Variants of a minibinder against ribosomal protein bL9

The target is bL9, a protein of the large ribosomal subunit, from the Terrabacteria group.

Target sequence: MKVILLQDVKNLGKKNDLVEVAEGYARNYLIPRGLAAEATAANLRQRDHSLKAESRRRQREEEQAQAAAAKLQGQRIVIRVKAGEGGRLFGSVTSADIAREVERQAGVSLDKRRIELEEPIKAVGTYEVPVKLHPGVQATLAVQVVGDA

Starting binder, 93 residues: SEQDRRREAIISALSRVIVVLARGYDRVQESGASEEDKERLERRHDEAQAAMARVVQKGDVSEAEFQRRLRVLLRRLRQFRRVVRKYLREVFQ

In silico complex, binder last:
């Protein structure tokens, strides 16, 4: 019996997958619990509509991420902080600090969680910091940490 | 074939068992049981469901492999049943 999954079902498939399973399992468990629907023509049309809407939304999100990546790729972000002898910072530069300066300097609103910084920056210098904007879409920031006189 | 009919009968019977247990599971999840107890029961439900999914998939499965999947499913259903019954007694007495 063919059914459309209405949500992810472990070892069986993902939401909107069309799967074939034993009829007793579908009729006695999956369908009554709202985990699946019978693959009728009406349900297949609804599934196709949902998949197309999701595809269009993903494409718009990817296009927006690509536009942001284009603005950020190779963008030099200058962060001025107090530094001591030898260029060591009194504090550190975090992903939150970088996100704030990216918005100020490049006009891109960026979630700090998308900035791939393994540890806070503790010294002056130039750092190449990856930013993951969307699956398959990323940019590299040139973060320049300079000492504030 | 005879093997196919026997497997369908087994699957139909176990499908009814998991439905009854899933109804008990739903009652505990809708109750005032602690979140820890609900999470423990959810793990048992998910394990039983995952085992059931491997048994009910269509395809050419050897009798040896079907029996291996069936043994895992029966174990997971017994574990799920035990926990469902325990929490139903504790919540609804």
């Amino acid at each position: 019996m063919k059914v459309i999954l209405l949500q992810d079902v472990k070892n069986l498939g993902k939401k909107n997958d069309l799967v074939e399973v034993a009829e007793g399992y579908a009729r006695n468990y999956l369908i009554p619990r709202g985990l699946a629907a019978e693959a009728t023509a009406a349900n297949l049309r609804q599934r196709d509509h949902s998949l197309k809407a999701e595809s269009r939304r993903r494409q718009r999100e990817e296009e927006q991420a690509q536009a942001a990546a284009a603005k950020l790729q190779g963008q030099r972000i200058v962060i001025r902080v107090k530094a001591g002898e030898g260029g060591r910072l009194f504090g550190s530069v975090t992903s939150a600090d970088i996100a704030r300066e990216v918005e100020r300097q490049a006009g891109v609103s960026l979630d700090k969680r998308r900035i791939e910084l393994e540890e806070p920056i503790k010294a002056v210098g130039t750092y190449e910091v990856p930013v993951k904007l969307h699956p398959g879409v990323q940019a590299t920031l040139a973060v320049q940490v300079v000492g504030d006189a | 074939s005879e093997q196919d009919r026997r497997r369908e009968a087994i699957i139909s019977a176990l499908s009814r068992v998991i439905v009854v247990l899933a109804r008990g599971y739903d009652r505990v999840q809708e109750s005032g049981a602690s979140e820890e107890d609900k999470e423990r029961l959810e793990r048992r439900h998910d394990e039983a469901q995952a085992a059931m999914a491997r048994v009910v998939q269509k395809g050419d499965v050897s009798e040896a492999e079907f029996q291996r999947r069936l043994r895992v499913l029966l174990r997971r259903l017994r574990q799920f049943r035990r926990v469902v019954r325990k929490y139903l007694r504790e919540v609804f007495q």

The site spans the target's loop from Val9 to Leu12, the stretch from Glu20 to Ala22, and a helical surface bearing Glu23, Gly24, Tyr25, Asn28, Tyr29 and Arg33. All structures and changes in binding here come from computation, not measurement. Each mutant is made from the best design so far, called the baseline, and is compared with it. A mutation is carried forward only if it sets a new baseline.

1. Q: Glu8, in the binder's first helix, only grazes target Ala22 and Glu23. With p.Glu8Ile, is the binder predicted to hold the target more firmly? A: No, less firmly. The mutant cannot be placed on the target with confidence, so there are no reliable contacts to explain the loss. A hydrophobic side chain may be unsuited to this position.

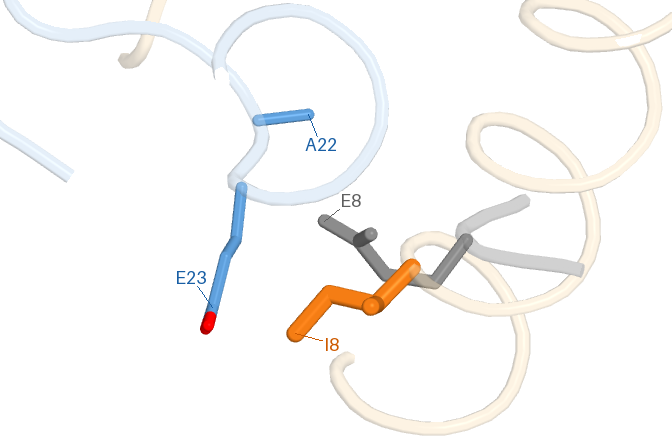
The p.Glu8Ile mutation beside target Ala22 and Glu23, with the old side chain gray, the new one orange and target residues blue. Throughout, dashed lines are the polar contacts of just the one model drawn; the description keeps to bonds found in a majority of the models.

2. Q: Gln57, in the loop after the binder's second helix, hydrogen-bonds to the backbone of target Asn11. Does p.Gln57Ile make a better or a worse binder? A: A far better one, as predicted, and it becomes the baseline. Ile57 rests against target Leu12, and this pairing of hydrophobic side chains probably outweighs the lost bond. Elsewhere, binder Glu8 meets target Glu23, binder Ser12 hydrogen-bonds to target Asn28, and binder Asp46 forms a salt bridge with target Lys10. Binder Ala22 leaves target Arg33, while binder His45 and Gln49 lose their hydrogen bonds to target Tyr29 and Tyr25, respectively.

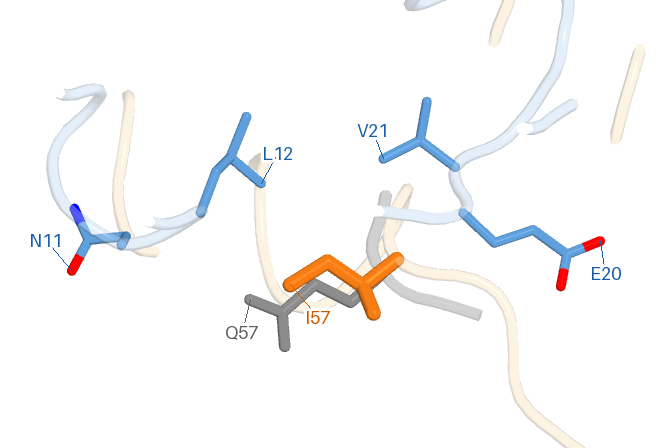
The p.Gln57Ile mutation with target Asn11, Leu12, Glu20 and Val21.

3. Q: Binder Glu8 now lies against target Glu23 and hydrogen-bonds to the backbone of target Gly24. How does the p.Glu8Leu mutant bind compared with the baseline? A: It is predicted to bind far more weakly. No dependable bound arrangement emerges. Leucine's side chain cannot accept a hydrogen bond from the target backbone, which may account for the loss.

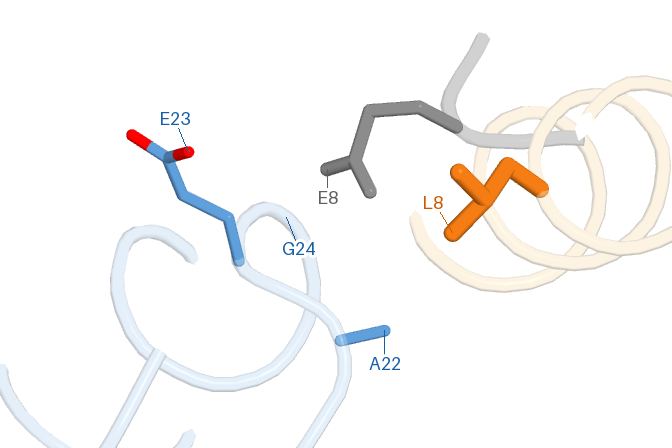
The p.Glu8Leu mutation with target Ala22, Glu23 and Gly24.

4. Q: Arg16, in the binder's first helix, leans on target Asn28. If the binder carries p.Arg16Leu, does binding get stronger? A: No, predicted binding stays about the same. Leu16 touches the same residue, suggesting that this contact does not need arginine's positive charge.

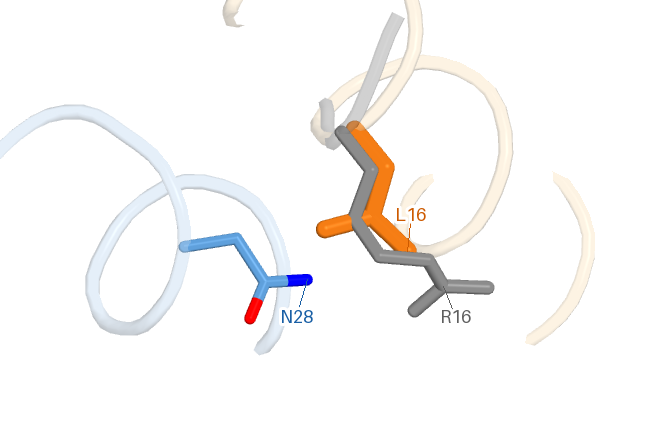
The p.Arg16Leu mutation beside target Asn28.

5. Q: Ile18, in the binder's first helix, sits against target Tyr29. With p.Ile18Met, is the binder expected to hold on more firmly? A: No, less firmly. Met18 still meets that tyrosine. Binder Ile11, Ala22 and Gln49 gain contacts with target Tyr25, Arg33 and Val9, respectively, but the salt bridge to target Lys10 disappears. These contacts do not clearly explain the result, though flexible methionine may fit the ring less snugly than branched isoleucine.

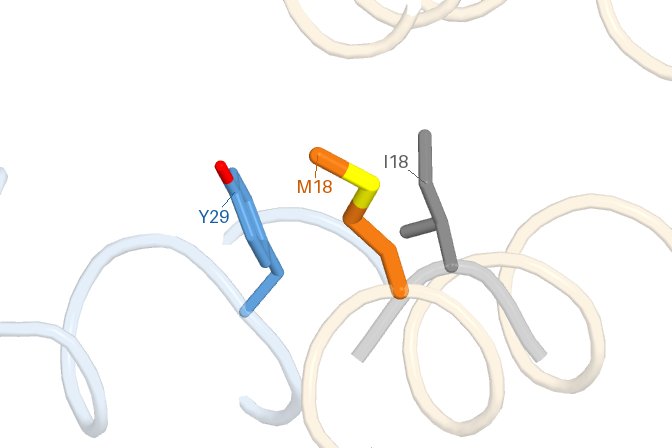
The p.Ile18Met mutation beside target Tyr29.

6. Q: Binder Arg16 contacts target Asn28 from within the first helix. Does p.Arg16Pro give a better or a worse binder? A: A worse one, by prediction. Pro16 makes no lasting contact with the target, binder Ser12 loses its bond to target Asn28, and binder Val19 parts from target Tyr29. Proline lacks the backbone amide hydrogen that helices depend on, so it probably distorts this stretch and displaces its neighbours.

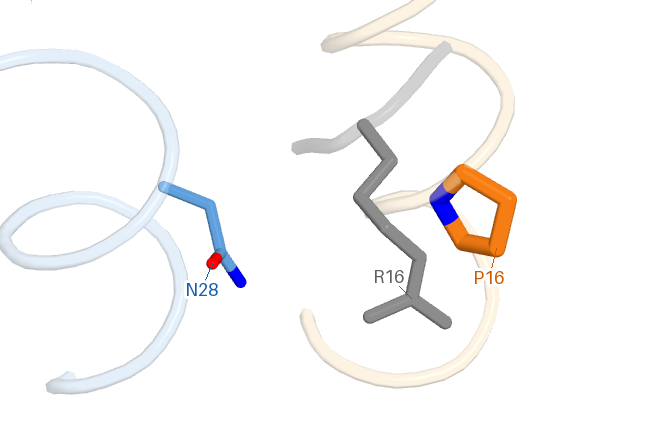
The p.Arg16Pro mutation beside target Asn28.

7. Q: Gln49, in the binder's second helix, hydrogen-bonds to target Tyr29. How does the p.Gln49Val mutant compare with the baseline? A: Its computed binding is far weaker. Val49 touches the tyrosine but cannot hydrogen-bond to it, and binder Ser12 and Asp46 lose their polar links to target Asn28 and Lys10. New contacts from binder Val19, His45 and Ala50 do not compensate, even though His45 bonds to target Tyr29. Glutamine's reach and polar tip both seem to matter, and valine is also a poorer helix former.

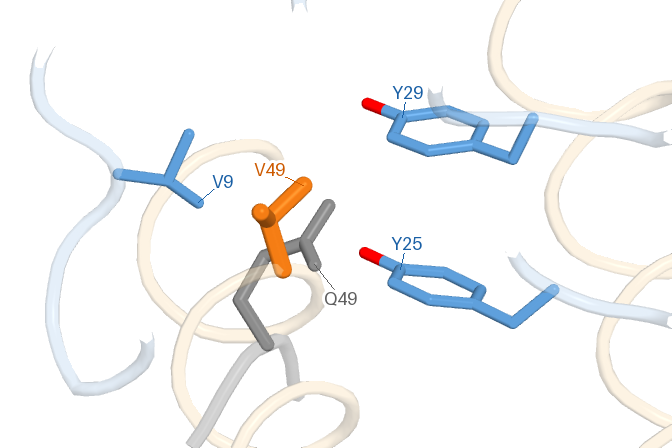
The p.Gln49Val mutation with target Val9, Tyr25 and Tyr29.

8. Q: Ser12, in the binder's first helix, hydrogen-bonds to target Asn28. If the binder carries p.Ser12Asp, does binding strengthen? A: No, it is predicted to stay about level. Asp12 keeps a hydrogen bond to that asparagine and adds another involving the backbone. Binder Ser15 also reaches it, while binder Glu8 stops packing against target Glu23. Another small polar residue apparently serves the same role.

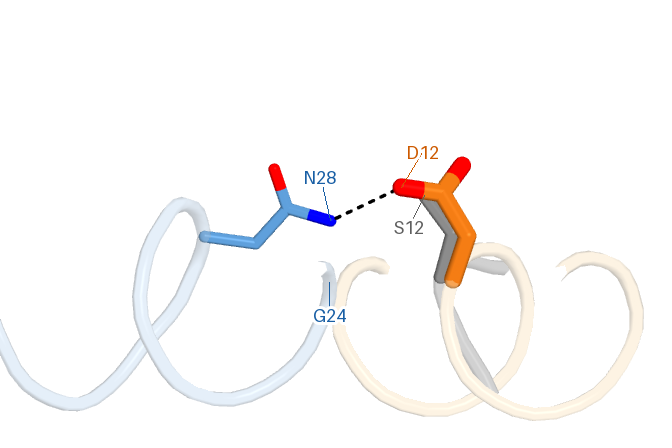
The p.Ser12Asp mutation with target Gly24 and Asn28.

9. Q: Binder Glu8 touches target Glu23 and bonds to the backbone of target Gly24. With p.Glu8Phe, is the modelled hold any firmer? A: No, it is far less firm. Phe8 finds no stable partner, and binder Ile11, Ser12 and Ile18 lose their contacts with target Ala22, Asn28 and Tyr29, respectively. Binder Val19, Ala22 and Gln49 make new ones, suggesting a shifted fit. All three hydrophobic replacements fare worse, so glutamate's polar end likely helps seat the first helix.

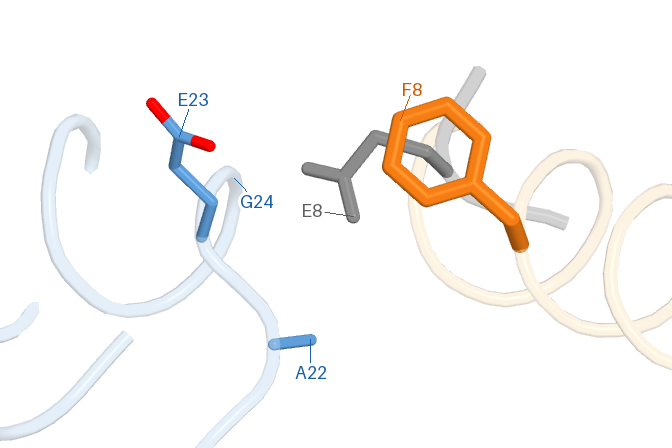
The p.Glu8Phe mutation with target Ala22, Glu23 and Gly24.

10. Q: Binder Ser12 shares a hydrogen bond with target Asn28. Does p.Ser12Tyr make the binder better or worse? A: Far worse, according to the prediction. Tyr12 lies against the asparagine without bonding to it. Binder Glu8 loses its hold on target Glu23 and Gly24, although binder Ala53 gains a contact with target Leu12. Since aspartate is tolerated here, the ring's bulk is the likely problem, perhaps pushing this end of the helix away.

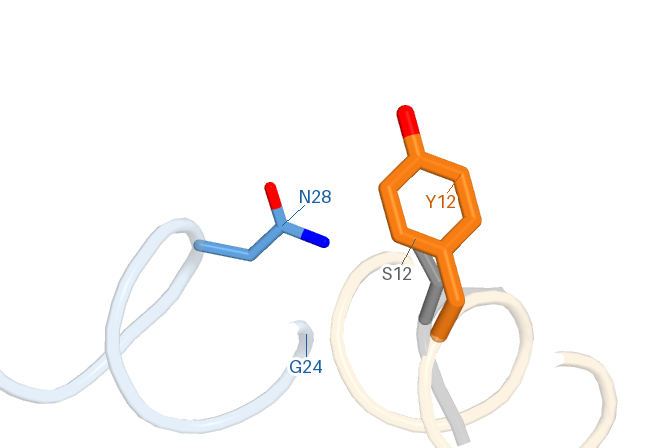
The p.Ser12Tyr mutation with target Gly24 and Asn28.

11. Q: Ala50, in the binder's second helix, lightly brushes target Asn11. How does the p.Ala50Asn mutant bind relative to the baseline? A: It is expected to bind more weakly. Asn50 gains a hydrogen bond to target Asn11 and other contacts are unchanged, which leaves the decline unexplained. One possibility is that stripping water from the larger, polar side chain costs more than the bond returns.

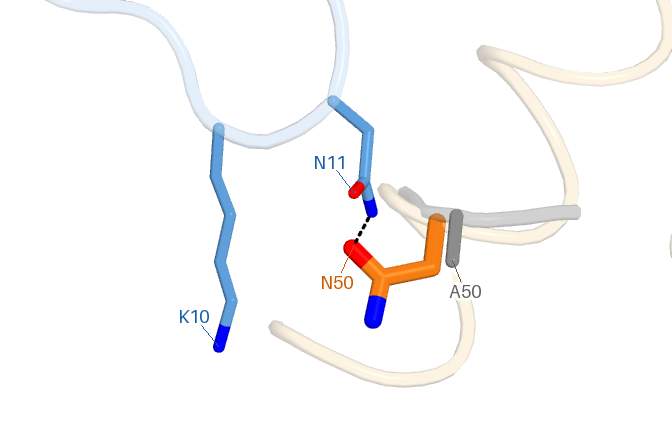
The p.Ala50Asn mutation with target Lys10 and Asn11.

12. Q: Binder Arg16 rests on target Asn28. If the binder carries p.Arg16Asn, does binding get stronger? A: No, computed binding is about the same. Asn16 hydrogen-bonds to target Asn28, and that bond seems worth roughly as much as the packing it replaces.

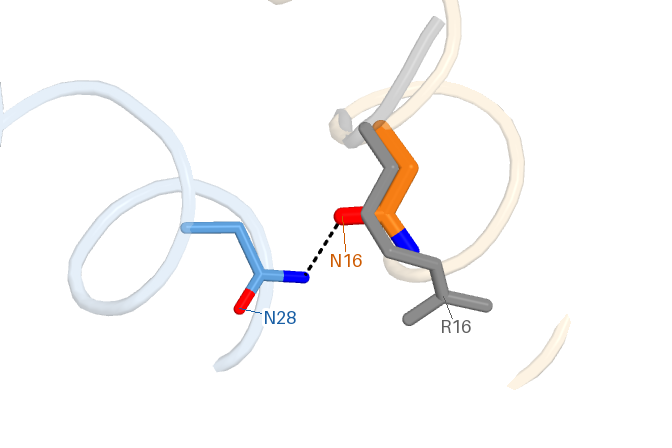
The p.Arg16Asn mutation beside target Asn28.

13. Q: Asp26, in the binder's first helix, forms a salt bridge with target Arg33. With p.Asp26Leu, is the binder predicted to grip more firmly? A: No, about as firmly as before. Leu26 hardly reaches the arginine. The salt bridge apparently adds little, as is common when water competes for both charges.

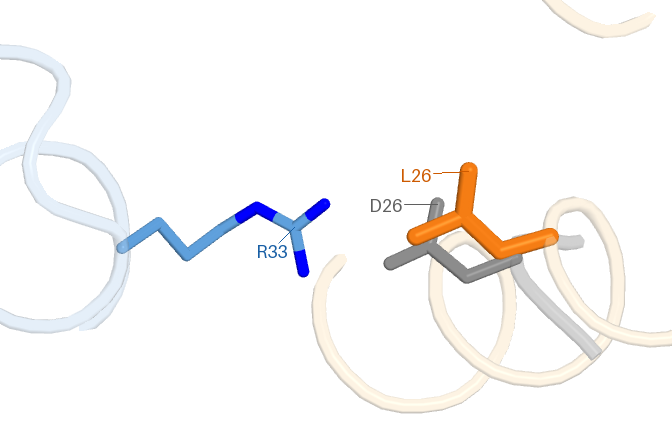
The p.Asp26Leu mutation beside target Arg33.

14. Q: Val56, at the end of the binder's second helix, touches target Tyr25 and shares a backbone-to-backbone hydrogen bond with target Ala22. Does p.Val56Gly yield a better or a worse binder? A: A better one, by prediction, and it becomes the baseline. Gly56 keeps the backbone bond but leaves the tyrosine, which binder Ile11 now contacts. Binder Val19 and Ala22 reach target Arg33, while the salt bridge to target Lys10 is lost. Removing valine's branched side chain may let the binder settle more comfortably against the target.

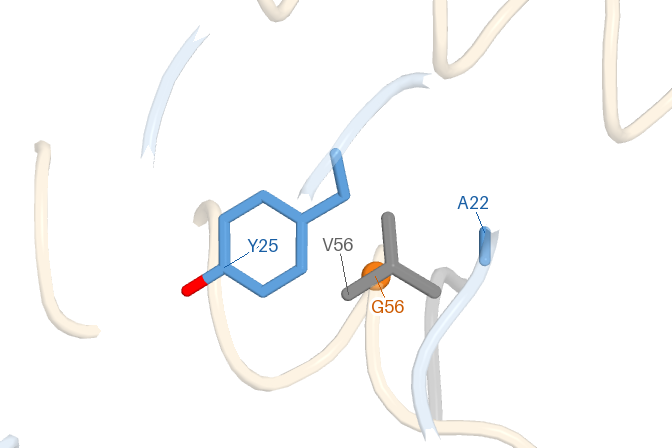
The p.Val56Gly mutation with target Ala22 and Tyr25.

15. Q: In the binder's loop, Ile57 lies against target Leu12. How does the p.Ile57Val mutant compare with the new baseline? A: It is predicted to bind about equally well. Val57 keeps the contact, so a slightly smaller hydrophobic side chain appears sufficient.

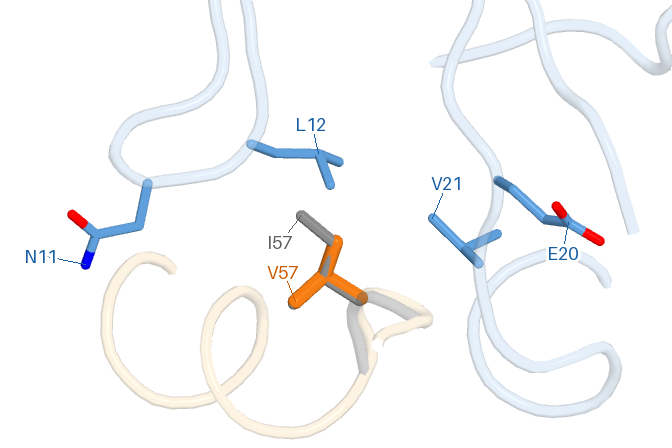
The p.Ile57Val mutation with target Asn11, Leu12, Glu20 and Val21.

16. Q: Binder Gly56 bonds through its backbone to target Ala22. If the binder carries p.Gly56Ala, does binding strengthen? A: No, modelled binding stays about the same. Ala56 keeps the bond and touches target Tyr25, while binder Lys58 loses contact with target Ala22. There seems to be room for a methyl group, whereas the bulkier valine fits less well.

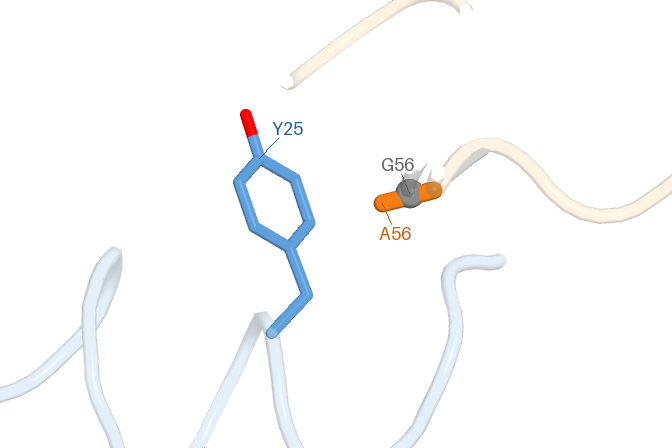
The p.Gly56Ala mutation beside target Tyr25.

17. Q: Val19, in the binder's first helix, contacts target Tyr29 and Arg33. With p.Val19Leu, is the expected hold firmer? A: No, it is about as firm as before. Leu19 keeps both partners and adds target Pro32. Binder Ser15 meets target Asn28, and binder Lys58 leaves target Ala22. Valine probably already supplies most of the useful hydrophobic contact.

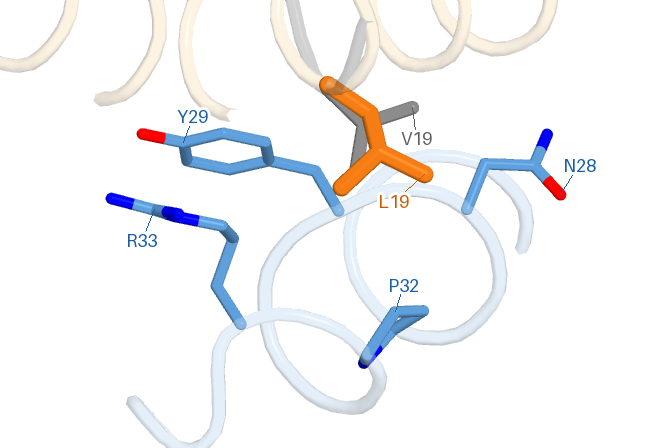
The p.Val19Leu mutation with target Asn28, Tyr29, Pro32 and Arg33.

18. Q: Binder Arg16 still sits against target Asn28. Does p.Arg16Gln make a better or a worse binder? A: Neither; predicted binding remains comparable. Gln16 preserves the contact. Together with the leucine, asparagine and proline mutants, this suggests that an intact helix matters more here than side-chain identity.

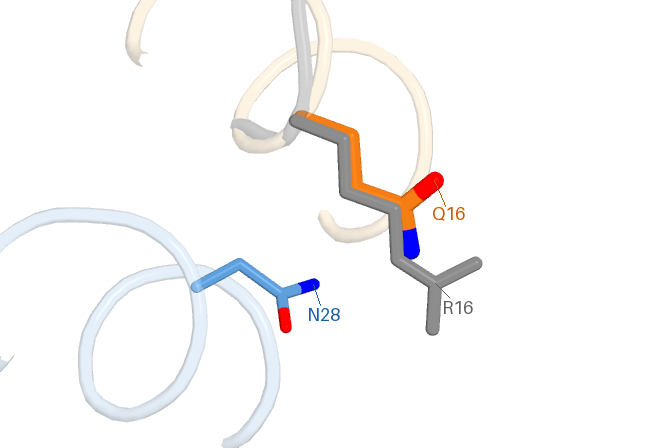
The p.Arg16Gln mutation beside target Asn28.

The best design overall carries p.Gln57Ile and p.Val56Gly, and it is predicted to bind far better than the starting binder, with a confidently modelled interface.

Final sequence: SEQDRRREAIISALSRVIVVLARGYDRVQESGASEEDKERLERRHDEAQAAMARVGIKGDVSEAEFQRRLRVLLRRLRQFRRVVRKYLREVFQ

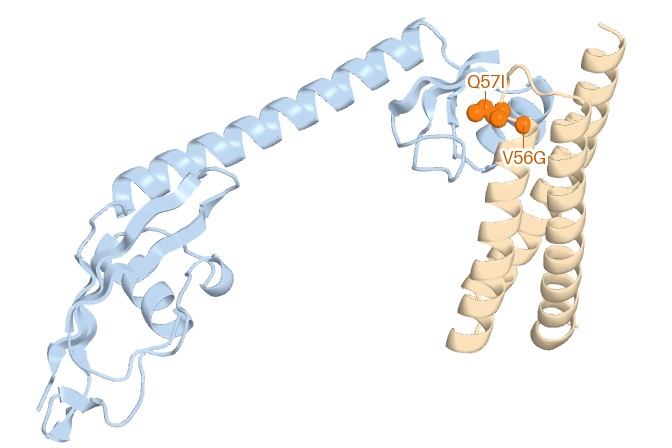
The final complex, with the target pale blue, the binder pale orange and the side chains that differ from the start shown as orange spheres.

The predictions favor a branched hydrophobic residue, isoleucine or valine, at binder position 57 facing target Leu12. Beside it, they favor glycine or alanine at position 56, whose backbone bonds to target Ala22. They also favor three polar anchors on the binder: Glu8 for the target backbone at Glu23 and Gly24, serine or aspartate at position 12 for target Asn28, and Gln49 for target Tyr29. That tyrosine is well served by binder Ile18 and by valine or leucine at position 19, while small Ala50 suits the target loop at Lys10 and Asn11.

Binder positions 16 and 26 appear more forgiving, and neither seems to need its charge. The predictions argue against hydrophobic replacements at binder position 8, a bulky ring at 12, proline at 16, methionine at 18, valine at 49 or 56, asparagine at 50 and glutamine at 57.